# An antibody Fv across the strands and helices of a plasmid stabilization protein

The binder covered a patch of strands and neighbouring helices on a plasmid stabilization protein from Bacteroidota. VH lay mainly over the strands, and VL mainly against the helices. All structures and binding outcomes here were computed, and none was measured.

Target: MGFTVIIKQSAQKQISKLPVAYQNKVKQVILALEKQPRPHGYIKLTGTDNIYRIRVGVYRIVYEIADKHLLIYIFDVEHRKDAYR

Starting Fv: VH: DVQLQESGPSLVKPSQTLSLTCSVTGDSIGSPVVSWIRKFPGNRLEYMGYVIYDDDTNYNPSLKSRISITRDTSKNQYYLDLNSVTTEDTATYYCANFNLDYWGQGTLVTVSA VL: DIVLTQSPATLSVTPGNSVSLSCRASQSVIAFLHWYQQKSHESPRLLIKAEKILASGIPSRFSGSGSGTDFTLSINSVETEDFGMYFCQQQLSPLRTFGGGTKLEIK

This is the structural model for those sequences.
Amino acid sequence: MGFTVIIKQSAQKQISKLPVAYQNKVKQVILALEKQPRPHGYIKLTGTDNIYRIRVGVYRIVYEIADKHLLIYIFDVEHRKDAYR
Amino acid sequence: DVQLQESGPSLVKPSQTLSLTCSVTGDSIGSPVVSWIRKFPGNRLEYMGYVIYDDDTNYNPSLKSRISITRDTSKNQYYLDLNSVTTEDTATYYCANFNLDYWGQGTLVTVSA
Amino acid sequence: DIVLTQSPATLSVTPGNSVSLSCRASQSVIAFLHWYQQKSHESPRLLIKAEKILASGIPSRFSGSGSGTDFTLSINSVETEDFGMYFCQQQLSPLRTFGGGTKLEIK
Repeated sequence: MGFTVIIKQSAQKQISKLPVAYQNKVKQVILALEKQPRPHGYIKLTGTDNIYRIRVGVYRIVYEIADKHLLIYIFDVEHRKDAYR
Repeated sequence: DVQLQESGPSLVKPSQTLSLTCSVTGDSIGSPVVSWIRKFPGNRLEYMGYVIYDDDTNYNPSLKSRISITRDTSKNQYYLDLNSVTTEDTATYYCANFNLDYWGQGTLVTVSA
Repeated sequence: DIVLTQSPATLSVTPGNSVSLSCRASQSVIAFLHWYQQKSHESPRLLIKAEKILASGIPSRFSGSGSGTDFTLSINSVETEDFGMYFCQQQLSPLRTFGGGTKLEIK
């Protein structure tokens, strides 16, 4: 049973600006989420029902899981410095 | 094993609304997200859009004013309405799951006076 | 819009020879670039997922390679069943775009 991953427009723009090496790492994480929405090293964001985070080096992927619909939304791929705001 | 099948009229007159149904049978397609794609004469493929749960939609901007994609979860059916058609809308119409690894057989729709 | 440009438009090949089909993206698609085959009177069939992952049931003579903007589908030792249309498709944007296609035909 696999999840469908939808990359939101804001995340698309952020991904396009990543260095190529990080683009490949992000691709691999996103592909892995299709099979396992809560992989080793995930963090559920406190105060949310269904928002999660995974680190990829100095960047992070922020995503939502809709378990009942087998859906994952990728909202942000940001440098961790930007995440402090 | 999962099957998607398009149904609807094969001929539509200009200015009318093209209405198609995608019926999903057999095993689950996983996420309830169906895409509509069309293939023009000359083999150009165009992604039209999709609908997801809570009837959230995302449409190709070139079709945004004319397209409606809806679903009936109780029937496992998905619907495409394309308003104000012209001869340029003549194409083979497909439904598919979101990842485009399960496709219907396609239905040719001709728009002609 | 992410534009995908396929070349050549038509490729004539004798069965047994190998070929490469090109797809170039107007911006990086982070290798979410898929390849489809469509034979006459059939629906598209997924060949390669995400640049290089062979889809289930696809013969190993098909392979993919590339980078963020330049992608290649290779067919080693073309068989008569391989003739037809080949499309690349990007899935970085959920509103996907397709390349214009390459027709693979017998020489």

Numbering is sequential along each chain. Binder residues carry VH or VL, and unprefixed residues are the target's.

## The heavy-chain loops over the strands

In round 1, VH S31→W + VH Y50→I appeared to impair predicted binding severely. VH S31, in CDR-H1, had hydrogen-bonded to T4 and the backbone of H69 and L70 while resting against L71. VH Y50, in CDR-H2, had only grazed I6. Tryptophan cannot copy serine's close hydroxyl bonds, but the variant could not be placed reliably enough to test that explanation.

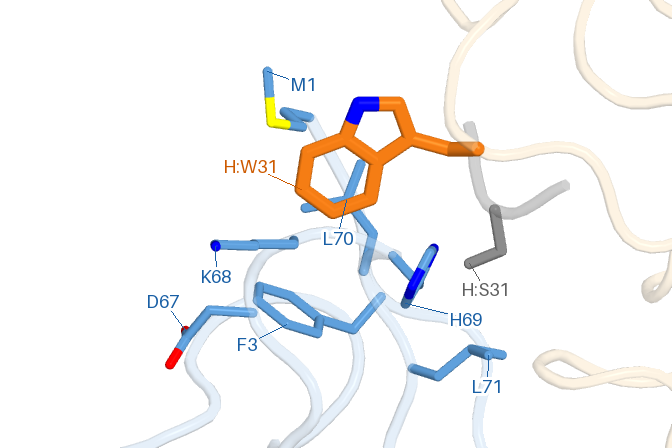
VH S31→W near H69, L70 and L71, laid onto the earlier pose, with the old side chain gray, the new one orange and target residues blue. In every panel, a dashed line is a polar contact in that particular model; the text follows the consensus of the predictions, so the two can differ.

With VH Y50→T + VL A50→L in round 2, the predicted grip was far looser. VL A50, in CDR-L2, had sat against helical L31, where leucine may have been too bulky. No dependable pose emerged, and either change could have been responsible.

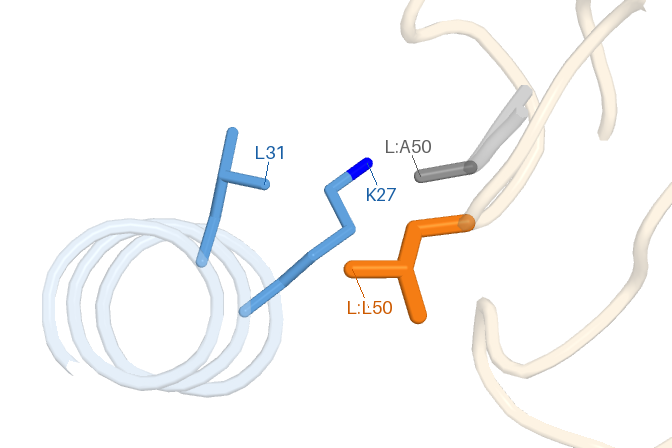
VL A50→L beside K27 and L31.

For round 3, the model suggested that VH S31→R + VH Y50→D left affinity much lower. Both put charges near hydrophobic strand residues, L71 and I6, which may have been costly, though the binding arrangement was unresolved.

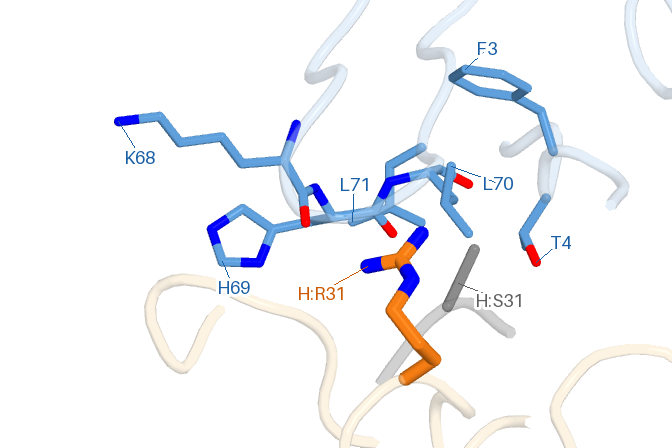
VH S31→R near T4, H69 and L71, laid onto the earlier pose.

## CDR-L1 and the heavy-chain contacts

Round 4, VH N99→I + VL S28→L, appeared to weaken predicted binding. VL S28 had hydrogen-bonded to Q23, and VH N99 in CDR-H3 had brushed T4 and E34. Neither hydrophobic replacement held a contact. VH I52 reached I6, but VH Y53 lost A66 and L71, and VL I30 lost Q23.

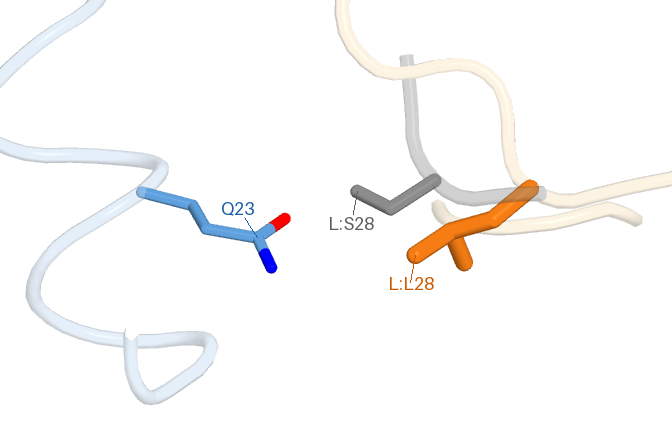
VL S28→L beside Q23.

After VH S31→E + VL I30→M in round 5, the binder was expected to hold far more loosely. VL I30 had nestled among I15, Q23 and K27. Flexible methionine might fill that helical site less well than branched isoleucine, but there was no trustworthy pose to inspect.

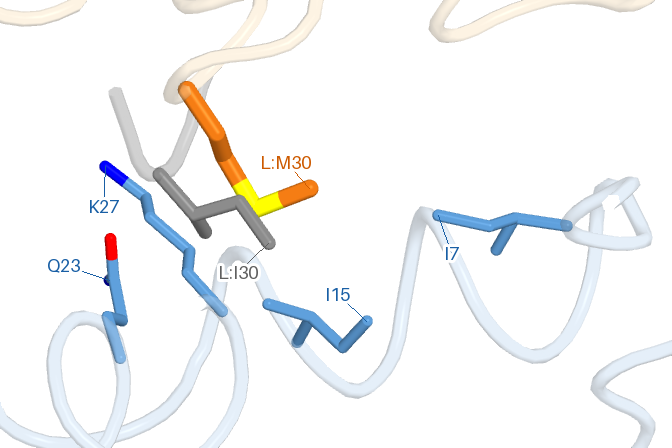
VL I30→M among I7, I15, Q23 and K27.

In round 6, VH S31→H + VL S93→G left modelled affinity about where it was. Histidine gave up the serine's contacts, so those were apparently dispensable. VL G93, in CDR-L3, turned a glancing contact with Q12 into a backbone hydrogen bond, and VL A31 gained one to K27. These perhaps offset the losses, which included CDR-L1's contacts with Q23.

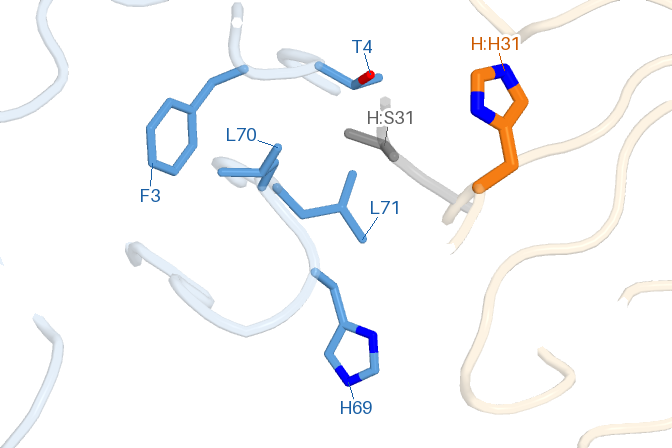
VH S31→H near T4, H69, L70 and L71.

Round 7, VH G30→A + VH Y53→F, appeared to impair predicted binding. VH G30 had skimmed L70, while VH Y53 lay against A66, H69 and L71. The added methyl might have strained the loop, or the lost hydroxyl might have mattered; the pose was too uncertain to say.

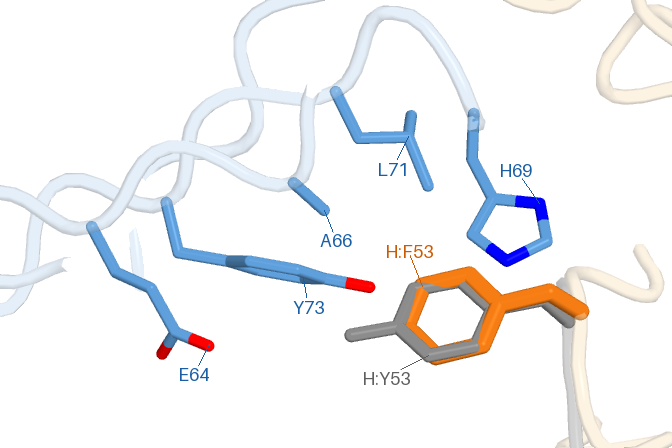
VH Y53→F near A66, H69 and L71.

Once VH S31→V + VH P32→G were made in round 8, the computed grip loosened. Valine found no lasting contact, and glycine kept only a trace of proline's contact with H69. Since losing the serine's bonds had been tolerated before, losing the rigid proline was a plausible cause.

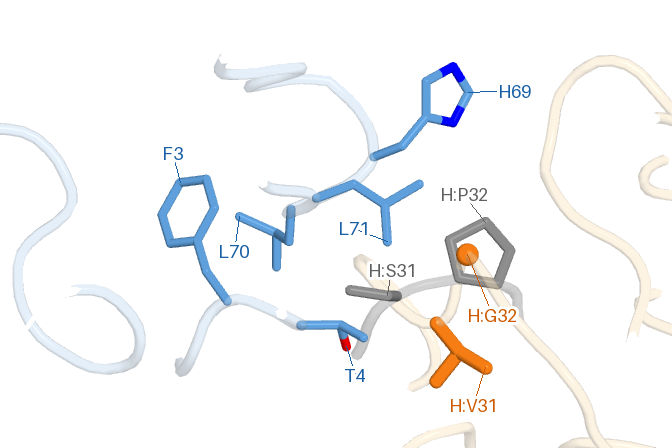
VH S31→V + VH P32→G near T4, H69 and L71.

The model put affinity much lower for VL I30→Y + VL P94→M in round 9. VL P94, in CDR-L3, had rested on I6. Tyrosine may have crowded the isoleucine's site by I15, although the complex was too poorly defined to separate the effects.

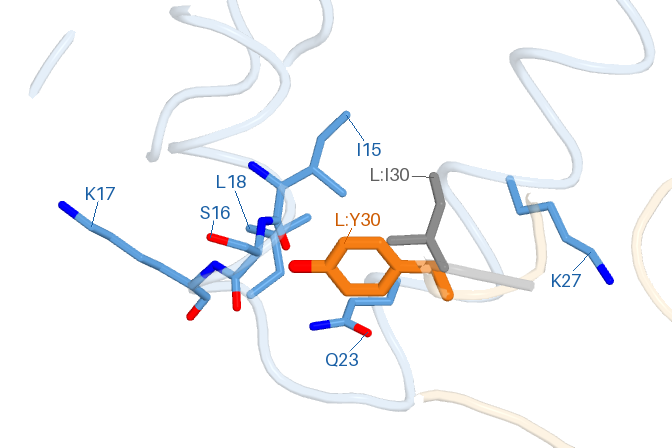
VL I30→Y near I15, Q23 and K27, laid onto the earlier pose.

In round 10, VH S31→Y + VH Y50→H appeared to damage predicted binding badly. A large ring replaced the serine by T4, and a smaller, more polar one replaced the tyrosine by I6. Again, no reliable placement was found.

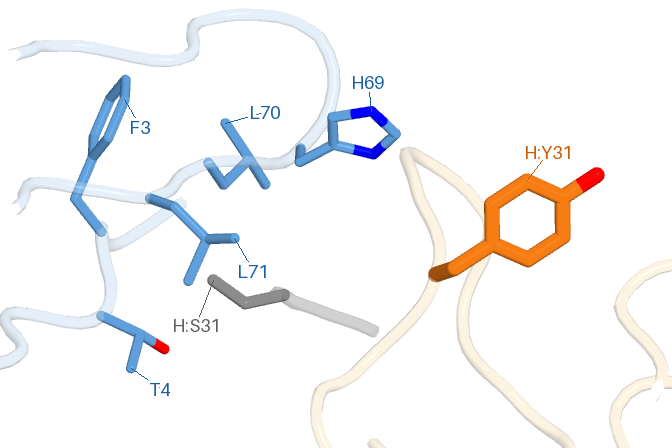
VH S31→Y near T4, H69 and L71, laid onto the earlier pose.

With VH Y50→W + VH I52→F in round 11, the expected hold was far weaker. VH I52 had leaned on Y73. Enlarging neighbouring CDR-H2 side chains together may have overfilled the space above the strands, but no credible pose showed this.

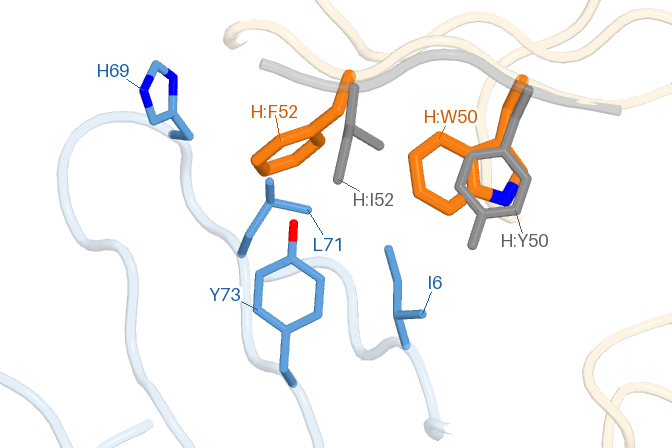
VH Y50→W + VH I52→F near I6, L71 and Y73, laid onto the earlier pose.

Round 12, VH S31→R + VL I30→L, lowered modelled affinity sharply and left the pose undetermined. Leucine kept the hydrophobicity facing I15 but moved the branch point. Shape may matter there, though the arginine had also featured in round 3's large drop.

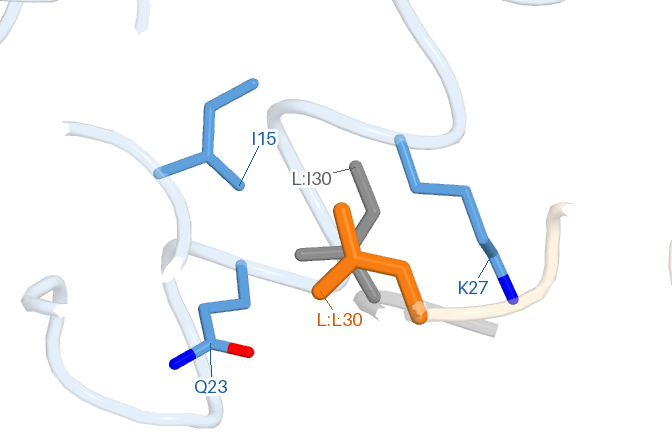
VL I30→L beside I15, Q23 and K27.

## The light chain along the helices

In round 13, VH Y50→W + VL S28→K appeared to have little effect on predicted binding. Tryptophan settled against I6, so round 11's result was probably not its doing alone. Lysine traded the Q23 hydrogen bond for fleeting contacts with S16, V20 and Q23. VL S93 gained contacts with Q9 and Q12, while VH V33 lost L71.

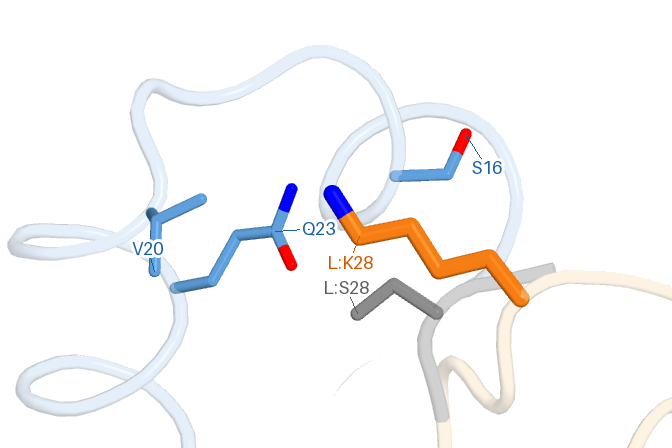
VL S28→K near S16, V20 and Q23.

After VL S28→Y + VL S93→H in round 14, the predicted grip was about as tight as that of the best design so far, still the starting Fv. Tyrosine merely brushed Q23, and histidine skimmed I7, Q9 and Q12. Neither ring found a firm seat, and the serine's bond to Q23 again seemed expendable.

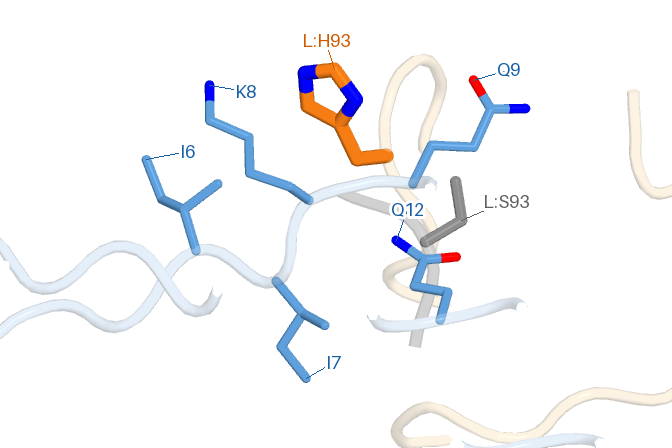
VL S93→H near I7, Q9 and Q12.

For round 15, the model suggested that VL L92→Y + VL S93→G raised affinity, and both were carried forward. VL L92 had lain against Q12 and I15, whereas tyrosine only grazed Q12. As in round 6, backbone hydrogen bonds formed from VL G93 to Q12 and from VL A31 to K27, and CDR-L1 let go of Q23. VL I30 also reached S16. Glycine may have eased the loop toward the helix, but the contacts did not explain why this pairing did better.

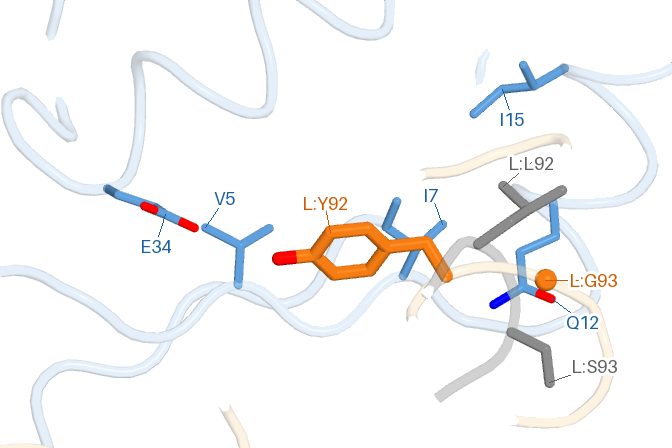
VL L92→Y + VL S93→G near I7, Q12 and I15.

Round 16, VL E51→L + VL Y92→H, appeared to impair predicted binding greatly against the new best design. VL E51, salt-bridged to K27 at the start, now touched it only lightly, as VL Y92 did Q12. Removing the acid near a lysine could have hurt, but such faint contacts and an unresolved pose left the cause open.

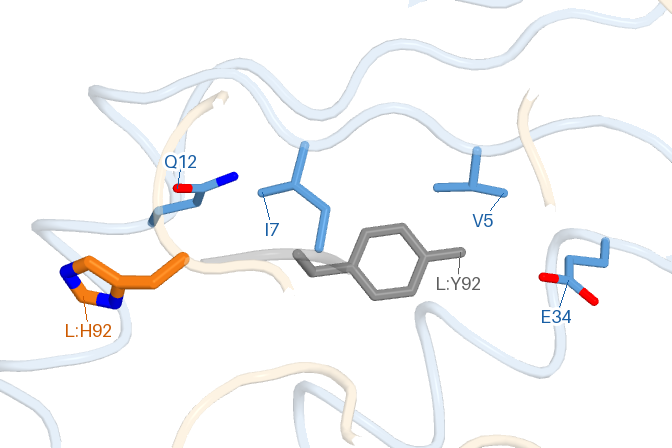
VL Y92→H near I7, Q12 and E34, laid onto the earlier pose.

## Around the target's first strand

Once VH S31→M + VL P94→E were made in round 17, the binder was predicted to grip far more tightly, and both changes were kept. VL P94 had by then only skimmed Q9. Glutamate lay along K8 and Q9, forming a salt bridge with K8 and hydrogen bonds with Q9 involving both backbones. Replacing proline frees a backbone NH, and the acid complements lysine. VL L95 also gained Q9, and VH P32 gained L71. Methionine made no persistent contact, so glutamate seemed the likelier contributor, although neither was tried alone.

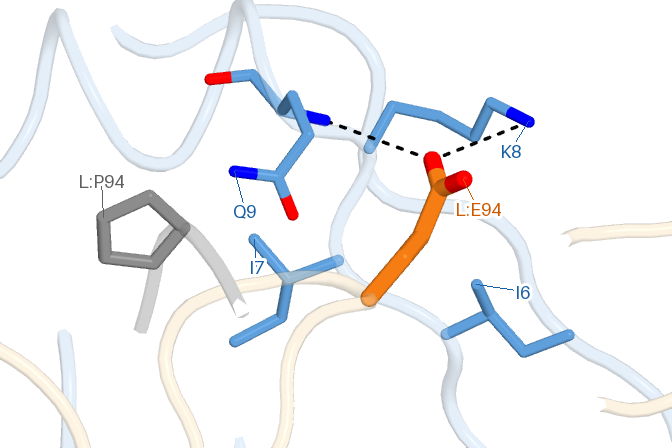
VL P94→E by K8 and Q9, with the old binder laid onto the new pose.

In round 18, VH I52→E + VH F98→Y left modelled affinity about level with the best design so far, and neither was kept. Glutamate stayed against Y73 and added a hydrogen bond to it. Tyrosine covered T4 and I6 as phenylalanine had. VL E94 lost a backbone bond to Q9, perhaps cancelling any gain.

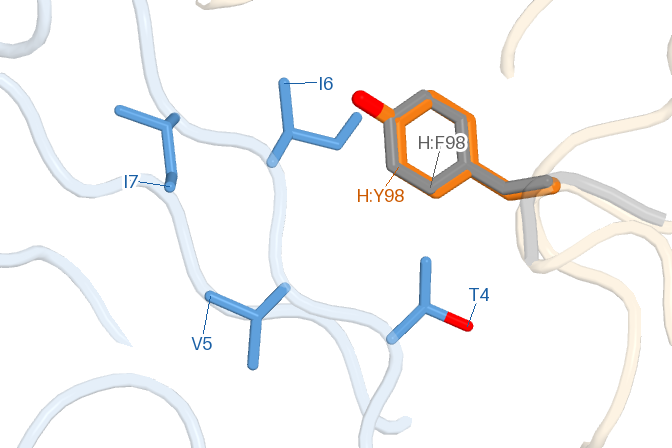
VH F98→Y over T4, V5, I6 and I7.

## The whole interface

The best design overall came from round 17 and carried VH S31→M + VL L92→Y + VL S93→G + VL P94→E. It was predicted to bind far better than the start, with a confidently modelled interface.

Final Fv: VH: DVQLQESGPSLVKPSQTLSLTCSVTGDSIGMPVVSWIRKFPGNRLEYMGYVIYDDDTNYNPSLKSRISITRDTSKNQYYLDLNSVTTEDTATYYCANFNLDYWGQGTLVTVSA VL: DIVLTQSPATLSVTPGNSVSLSCRASQSVIAFLHWYQQKSHESPRLLIKAEKILASGIPSRFSGSGSGTDFTLSINSVETEDFGMYFCQQQYGELRTFGGGTKLEIK

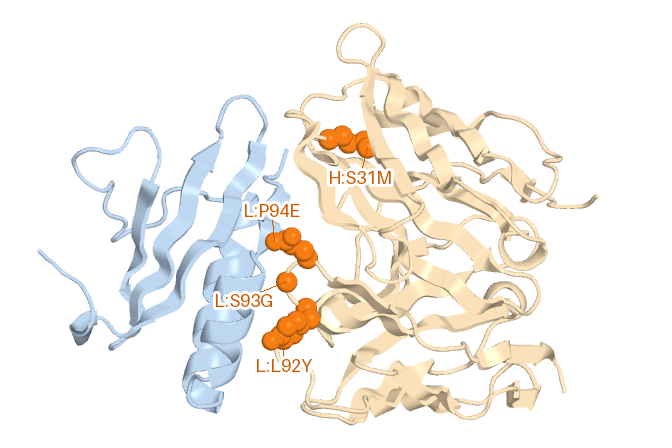
The final complex, with the target pale blue, the binder pale orange and the changed side chains as orange spheres.

On the strands, the predictions favored an aromatic VH 98 over T4 and I6, with VH P32 and VH Y53 against H69 and L71. VH 52 could meet Y73 with isoleucine or glutamate. VH 31 did not need its hydrogen bonds, though variants with arginine, glutamate, tryptophan or tyrosine there all fared poorly.

Along the helices, they favored isoleucine at VL 30 by I15, and aromatic VL F32 and small VL A50 against L31. Charges were matched, with VL K49 facing E34 and VL E51 facing K27. The gains came with CDR-L3 changes: tyrosine and glycine at VL 92 and 93 beside Q12, and glutamate at VL 94 engaging K8 and Q9.

The predictions argued against replacing VL I30, enlarging VL A50, neutralizing VL E51, swapping VH P32 for glycine or putting a smaller residue at VH 50. Because every change came paired with another, each of these cautions remains an inference.